# Minibinder mutants against the translation inhibitor RaiA

Target, ribosome-associated translation inhibitor RaiA from the Bacteroidota/Chlorobiota group: MKITITSRHFKAHETLTAEIESKLNDLSKYNEEILHADVILSYEKPTHSIKISEILVKLKDKLLTAKESDDDFSKSFDKALSKIENQLLKHKDKINSRKHEAQRSSN

Starting minibinder, 68 residues: MTRRERARALYNEARRLIRKYKIKDPGITLKMNYAKDDVKTAETDDELDELIEILEQALKDLKEEIAD

Backbone model:
């Protein structure tokens, strides 16, 4: 799984990026076909007091996204990650159903 | 409006707004790049519904970036 962390208009501390990478790597327990995960860290305009974490997880044919805000990047990331985890669980069954139906359909 | 027509309309609207307002948000760009592939490959209503959801989120993000 390829991981990219982008910080808009600032440099994220190494402690935060290491935490994010570790938690993203744990997502493989939900789906072995995660191609890459992208995290975008930003501030809400114009105050910069609201810290936004957005996570995009690319599966084979599907993109999962979550965007959350909090007063701390670790908190906003954890909230977004929880939504991604829920989406991974729910979409696992849909993805399997799509594969089975597509394989059975001849056109 | 069919699901495919809705997804395509949402995609085209998002692309137009990105060009008009010169949006360079990397999160929006990533969503659009992924949606571009799904527009080509989505075949079922479930796939189209998921594509529509992603595009609606991208448009919401775009409108927030445009409206200060």
């Amino acid at each position: 799984m390829k991981i990219t962390i982008t910080s808009r208009h600032f440099k994220a501390h190494e402690t935060l990026t290491a935490e994010i990478e570790s938690k993203l790597n744990d997502l493989s327990k939900y789906n072995e076909e995660i191609l890459h995960a992208d995290v975008i860290l930003s501030y809400e305009k114009p105050t910069h007091s609201i810290k936004i974490s957005e996570i995009l997880v690319k599966l084979k044919d599907k993109l999962l996204t979550a965007k959350e805000s909090d007063d701390d990047f670790s908190k906003s990331f954890d909230k977004a990650l929880s939504k991604i985890e829920n989406q991974l669980l729910k979409h696992k069954d849909k993805i399997n159903s799509r594969k089975h139906e597509a394989q059975r359909s001849s056109n | 409006m069919t699901r495919r027509e809705r997804a395509r309309a949402l995609y085209n609207e998002a692309r137009r707004l990105i060009r008009k307002y010169k949006i360079k948000d990397p999160g929006i760009t990533l969503k659009m790049n992924y949606a571009k592939d799904d527009v080509k490959t989505a075949e079922t209503d479930d796939e189209l519904d998921e594509l529509i959801e992603i595009l609606e989120q991208a448009l919401k993000d775009l409108k927030e970036e445009i409206a200060d």

The site lies mostly on the target's strands. Hydrophobic Ile40, Leu56 and Leu63 sit among polar Thr6 and Thr65, acidic Asp38 and Glu54, and basic Lys62 and Lys67. Target loops add Arg8, Lys45 and Asp61, and a helix adds Lys94 and Arg98.

All structures and outcomes here are computed rather than measured, with each effect obtained by comparing predicted interfaces. Each mutant is built on and compared with the parent, meaning the best design so far.

## Gly27Asn

For Gly27Asn, predicted binding to the target is lower. The mutation adds a polar amide to binder helix 2, where glycine has no side chain. Neither the starting design nor the mutant can be placed reliably on the target, so contacts cannot explain the drop. The starting design remains the parent.

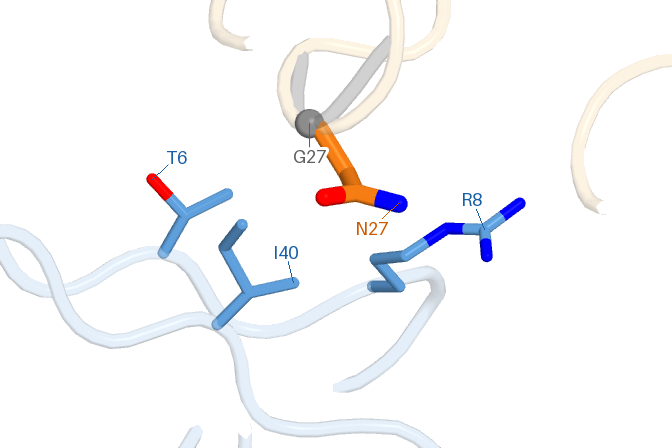
Gly27Asn near target Thr6, Arg8 and Ile40, with the parent laid onto the mutant's pose, the old residue in gray, the new in orange and target residues in blue. Throughout, dashed lines are the polar contacts of just the one model drawn; the discussion ignores those that don't recur across predictions.

## Lys31Thr and Asp38Glu

Looking at Lys31Thr with Asp38Glu, the computed binding verdict is unfavorable. In binder helix 2, a long basic side chain becomes short and branched, and an acid lengthens by one carbon. The binding geometry is still uncertain, and the two effects cannot be separated. Neither mutation is kept.

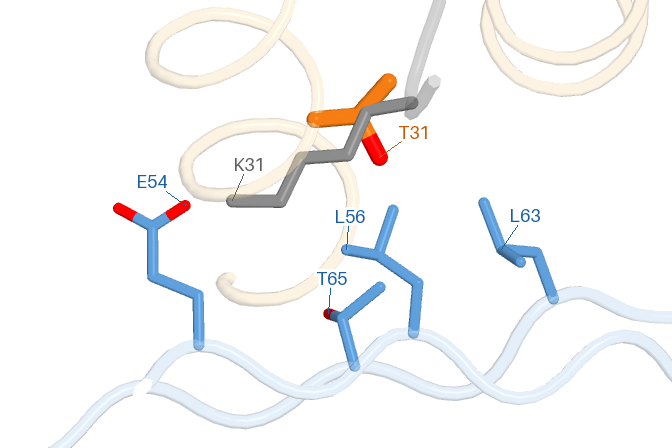
Lys31Thr with target Glu54, Leu56, Leu63 and Thr65.

## Gly27Val

The Gly27Val mutant's predicted affinity for the target is roughly maintained. A small hydrophobic side chain appears better tolerated than asparagine at this helix 2 position, though without a dependable pose no contact can account for the difference. The parent keeps glycine.

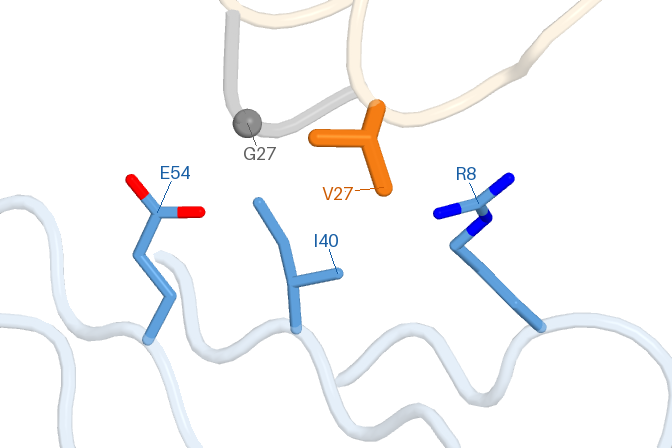
Gly27Val with target Arg8, Ile40 and Glu54.

## Lys31Met

The Lys31Met substitution reduces predicted affinity for the target. Methionine preserves much of lysine's length but removes its charge, which suggests that the charge is useful here. That inference is tentative, since neither design settles into a clear position on the target. Lysine stays.

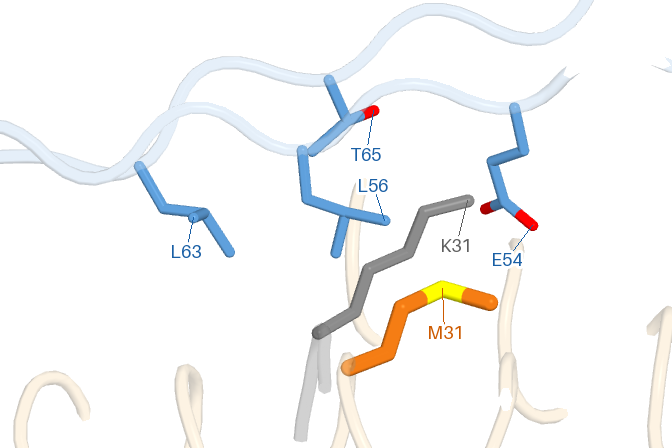
Lys31Met beside target Glu54, Leu56, Leu63 and Thr65.

## Asp38Asn

Mutant Asp38Asn is flagged up for predicted affinity. An acid in binder helix 2 becomes a neutral amide of similar size, and the complex now has a well-defined pose. The new Asn38 makes no consistent contact with the target, so no direct interaction explains the gain. Removing a negative charge may help indirectly. This mutant becomes the parent.

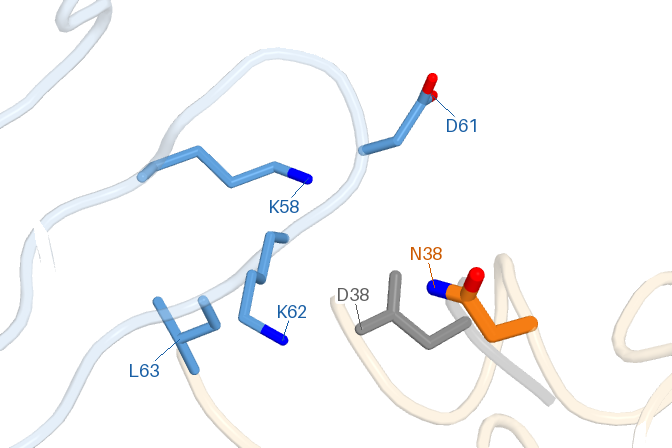
Binder Asp38Asn with target Lys58, Asp61, Lys62 and Leu63.

## Lys31Asp

The Lys31Asp mutant is assessed here, and its modelled binding is far weaker than the parent's. In the parent, binder Lys31 forms a salt bridge with target Glu54 and rests against target Leu56. The mutant loses its reliable pose altogether. Aspartate probably fails on both counts, being too short for the packing and carrying the same charge as the glutamate. The parent stands.

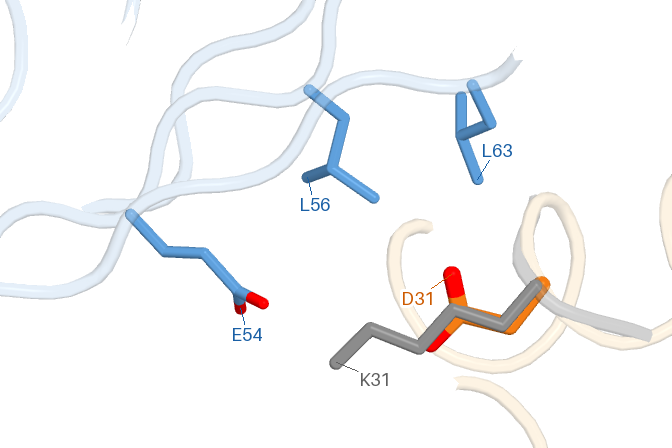
Lys31Asp laid onto the parent's pose, with target Glu54, Leu56 and Leu63.

## Tyr34Arg

For Tyr34Arg, predicted binding to the target is about steady. Tyr34, in binder helix 2, lies against target Lys62 and Leu63. Arginine instead packs against target His36 and forms a salt bridge with target Asp38, and the binder adopts a different pose. The tie therefore compares two arrangements and does not show that arginine can do tyrosine's job. Tyrosine is retained.

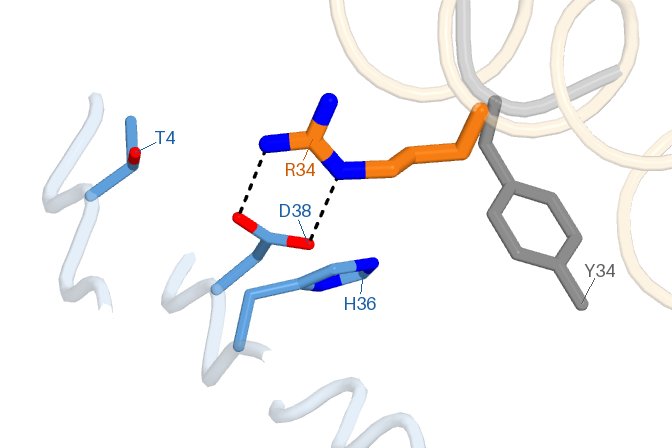
Tyr34Arg with target Thr4, His36 and Asp38, the parent laid onto the mutant's pose.

## Leu30Tyr and Lys31Phe

Looking at Leu30Tyr with Lys31Phe, the predicted binding verdict is strongly unfavorable. In the parent's helix 2, Leu30 packs against target Asp38 and Leu56, while its neighbor Lys31 reaches target Glu54 and Leu56. With two aromatic rings in their place, the binder has no trustworthy placement. Crowding and loss of the salt bridge are both plausible causes, but neither mutation is isolated. Both are dropped.

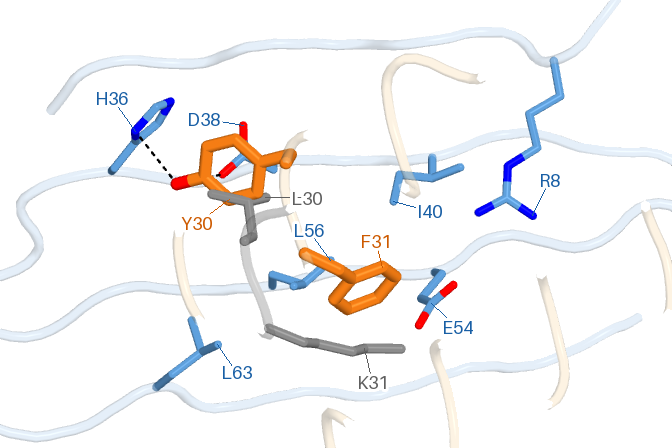
Leu30Tyr and Lys31Phe among target residues including Asp38, Ile40, Glu54, Leu56 and Leu63.

## Glu50Asp and Asp68Gln

With Glu50Asp and Asp68Gln, the mutant's predicted affinity for the target increases greatly. In binder helix 3, Glu50 forms a salt bridge with target Lys62, and the shorter Asp50 keeps that bridge while also packing against the lysine. At the binder's C-terminus, residue 68 only grazes target Lys45, before and after. Elsewhere, binder Pro26 loses its packing against target Thr6.

A snugger fit to target Lys62 may contribute, as may removal of an acidic side chain from the tail, but the gain belongs to the pair. Both mutations carry forward in the new parent.

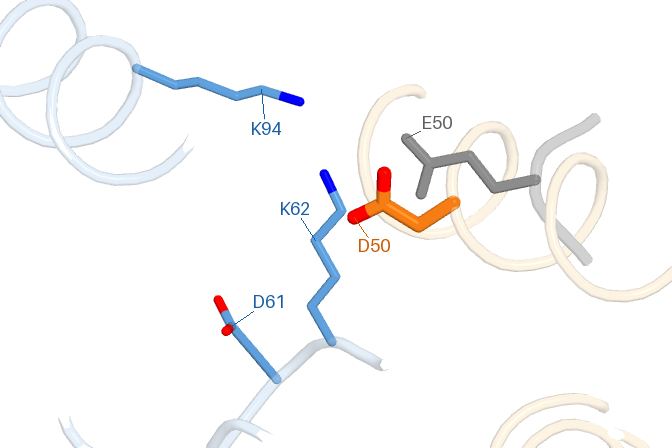
Glu50Asp with target Asp61, Lys62 and Lys94.

## Asp25Ser

The Asp25Ser substitution enhances predicted affinity for the target. Asp25, in the binder loop before helix 2, forms a salt bridge with target Arg8 but also sits close to the negative charge of target Glu54. Neutral serine gives up both interactions and merely brushes the arginine. Relief of the repulsion may outweigh the lost bridge, a reminder that a charge feels all its neighbors. Ser25 joins the parent.

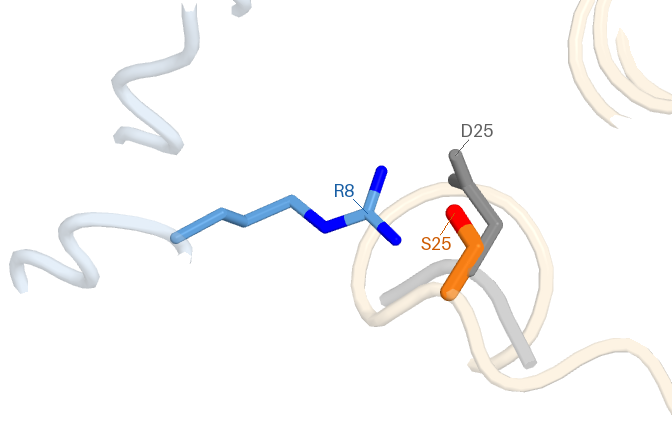
Asp25Ser beside target Arg8.

## Gln68Tyr

Mutant Gln68Tyr is flagged down for predicted affinity. In the current parent, binder Gln68 has come to pack against target Lys45 and hydrogen-bond to it. Tyrosine holds no lasting contact with the target. The flexible amide seems better suited to meeting this lysine than a bulky ring, and glutamine stays.

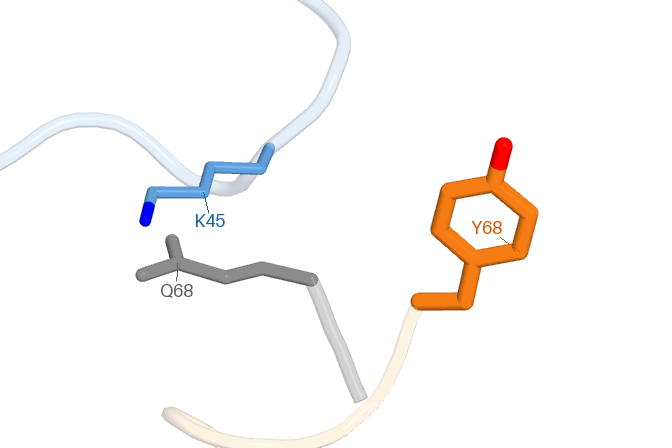
Gln68Tyr beside target Lys45.

## Asp46Thr and Glu65Asp

The mutant assessed here carries Asp46Thr and Glu65Asp, and its computed binding is weaker than the parent's. The two positions lie at opposite ends of binder helix 3. Asp46 forms salt bridges with target Lys94 and Arg98, whereas threonine hardly reaches the lysine. Binder Glu65 pairs with target Arg8, whereas aspartate finds no stable partner.

One mutation removes a charge and the other shortens its reach. Either could account for the decline, and neither is kept.

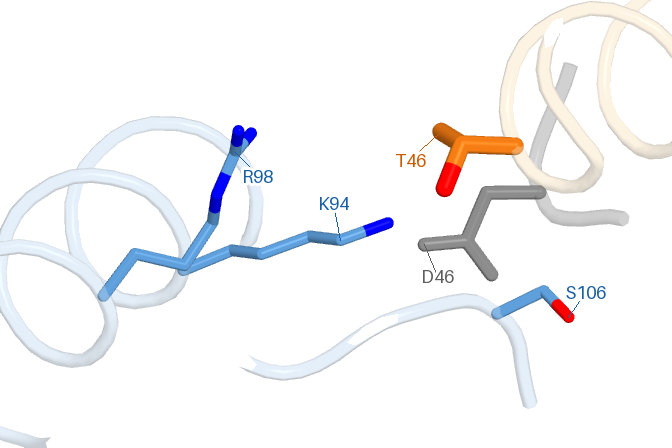
Asp46Thr with target Lys94, Arg98 and Ser106.

## Asp61Asn and Gln68Lys

For Asp61Asn with Gln68Lys, predicted binding to the target is lower. Asp61, in binder helix 3, bridges to target Lys67 while lying near the like charge of target Glu54. Asparagine only skims both. At the binder's tail, Lys68 gives up glutamine's hydrogen bond and packing with target Lys45 and puts a positive charge near target Arg8.

The lost contacts and the new repulsion probably outweigh any relief near the glutamate, though each mutation's share is unknown. The parent is unchanged.

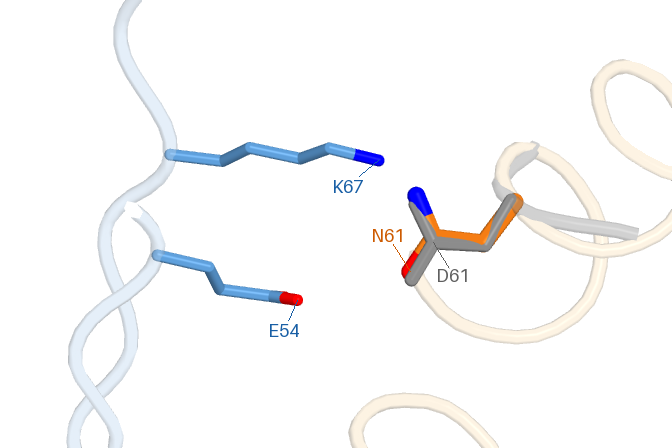
Binder Asp61Asn with target Glu54 and Lys67.

## Tyr34Ala

Looking at Tyr34Ala, the modelled binding verdict is unfavorable. The binder's tyrosine spans target Lys62 and Leu63, while alanine reaches only the leucine. Together with the neutral arginine result, this suggests that position 34 benefits from a side chain large enough to make substantial contact. Tyrosine stays.

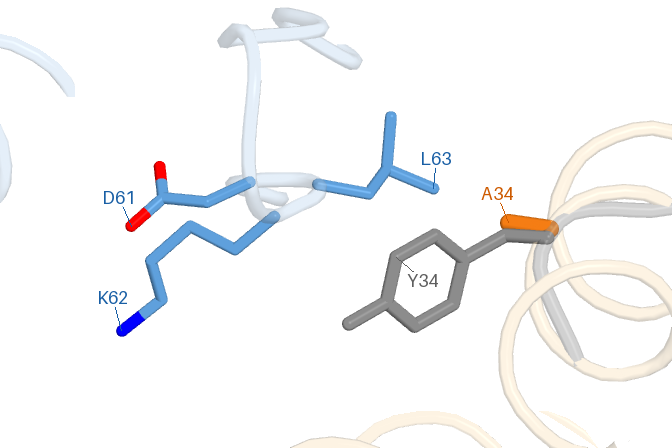
Tyr34Ala with target Asp61, Lys62 and Leu63.

## Pro26Glu

The Pro26Glu mutant's predicted affinity for the target decreases. Pro26, at the start of binder helix 2, packs against target Arg8 and Ile40. Glutamate packs against target Thr6 and Ile40 and gains a salt bridge to the arginine, so the contacts do not explain the loss. Proline's rigid ring may help set the local backbone shape. The parent keeps it.

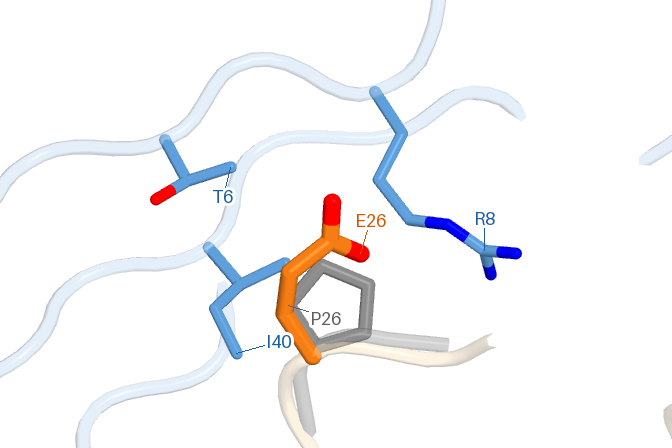
Pro26Glu with target Thr6, Arg8 and Ile40.

## Asp50Lys

The Asp50Lys substitution reduces computed affinity for the target. Binder Asp50 both packs against target Lys62 and forms a salt bridge with it. Lysine trades these for a hydrogen bond to the backbone of target Leu63, apparently a poor exchange. Both acids seen at this position pair with the target lysine, consistent with a preference for negative charge. Aspartate is retained.

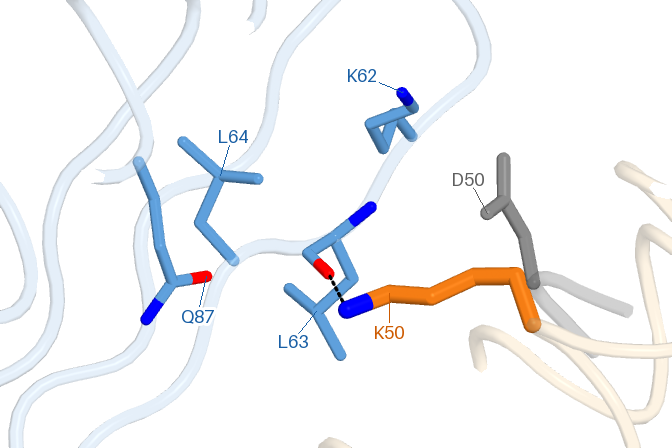
Asp50Lys with target Lys62, Leu63, Leu64 and Gln87.

## Leu30Gln and Ile54Met

The mutant with Leu30Gln and Ile54Met is flagged sharply down for predicted affinity. In binder helix 2, Gln30 keeps leucine's packing against target Asp38 and Leu56 and adds a hydrogen bond to the aspartate. In helix 3, Met54 keeps isoleucine's contact with target Leu63 and extends to target Thr65.

The losses appear farther away: binder Asp46 no longer bridges to target Lys94, and binder Asp50 no longer packs against target Lys62. The new side chains may shift how helix 3 sits, and burying a polar amide may carry its own cost. Neither mutation can be blamed alone, and both are dropped.

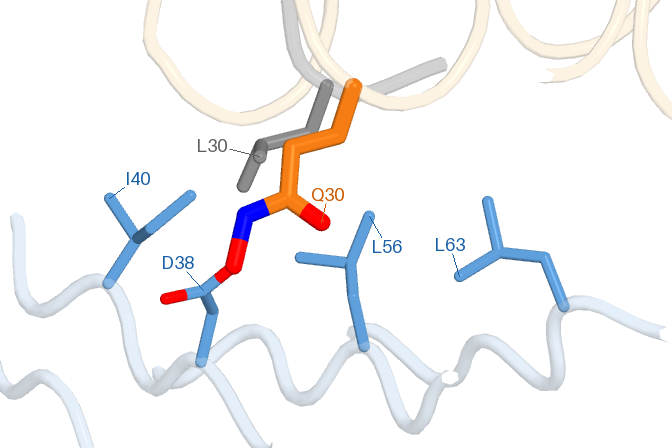
Leu30Gln with target Asp38, Ile40, Leu56 and Leu63.

## Asp25Ser, Asp38Asn, Glu50Asp and Asp68Gln together

The best design in the series carries these four binder mutations. Its predicted binding is far better than that of the starting design, and its interface is modelled with confidence.

Final sequence: MTRRERARALYNEARRLIRKYKIKSPGITLKMNYAKDNVKTAETDDELDDLIEILEQALKDLKEEIAQ

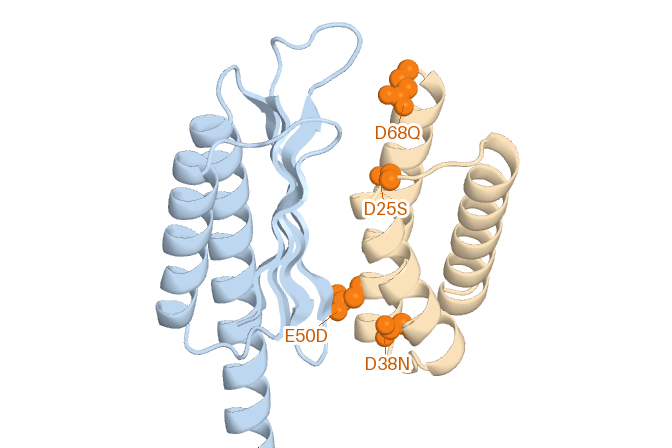
The whole final complex, with the target in pale blue, the binder in pale orange and the side chains that differ from the start as orange spheres.

## What RaiA wants from a binder

The predictions favor a hydrophobic center over target Leu56 and Leu63, supplied by binder Leu30, Ile54 and a large side chain at position 34, tyrosine in this pose. Binder position 31 favors lysine, which both packs against target Leu56 and pairs with target Glu54. Every mutant that replaces it ranks lower.

Around that center, the favored design lines helix 3 with acids that meet the target's basic residues: binder Asp46 with target Lys94 and Arg98, Asp50 with target Lys62, Asp61 and Glu64 with target Lys67, and Glu65 with target Arg8. Binder Gln57 and Gln68 hydrogen-bond to target Thr65 and Lys45, respectively. Single mutants support binder Asp50 and Gln68, while the other assignments rest on paired mutations or modelled contacts alone. Elsewhere on the binder, the predictions prefer proline at 26, against target Arg8 and Ile40, and neutral polar residues over aspartate at 25 and 38.

The predictions disfavor reversing the charge at binder 31 or 50, placing aromatic rings at both 30 and 31, trimming 34 to alanine, and combining glutamine at 30 with methionine at 54. An added salt bridge or hydrogen bond does not guarantee better predicted binding, so each is best weighed against nearby like charges and any contacts lost elsewhere.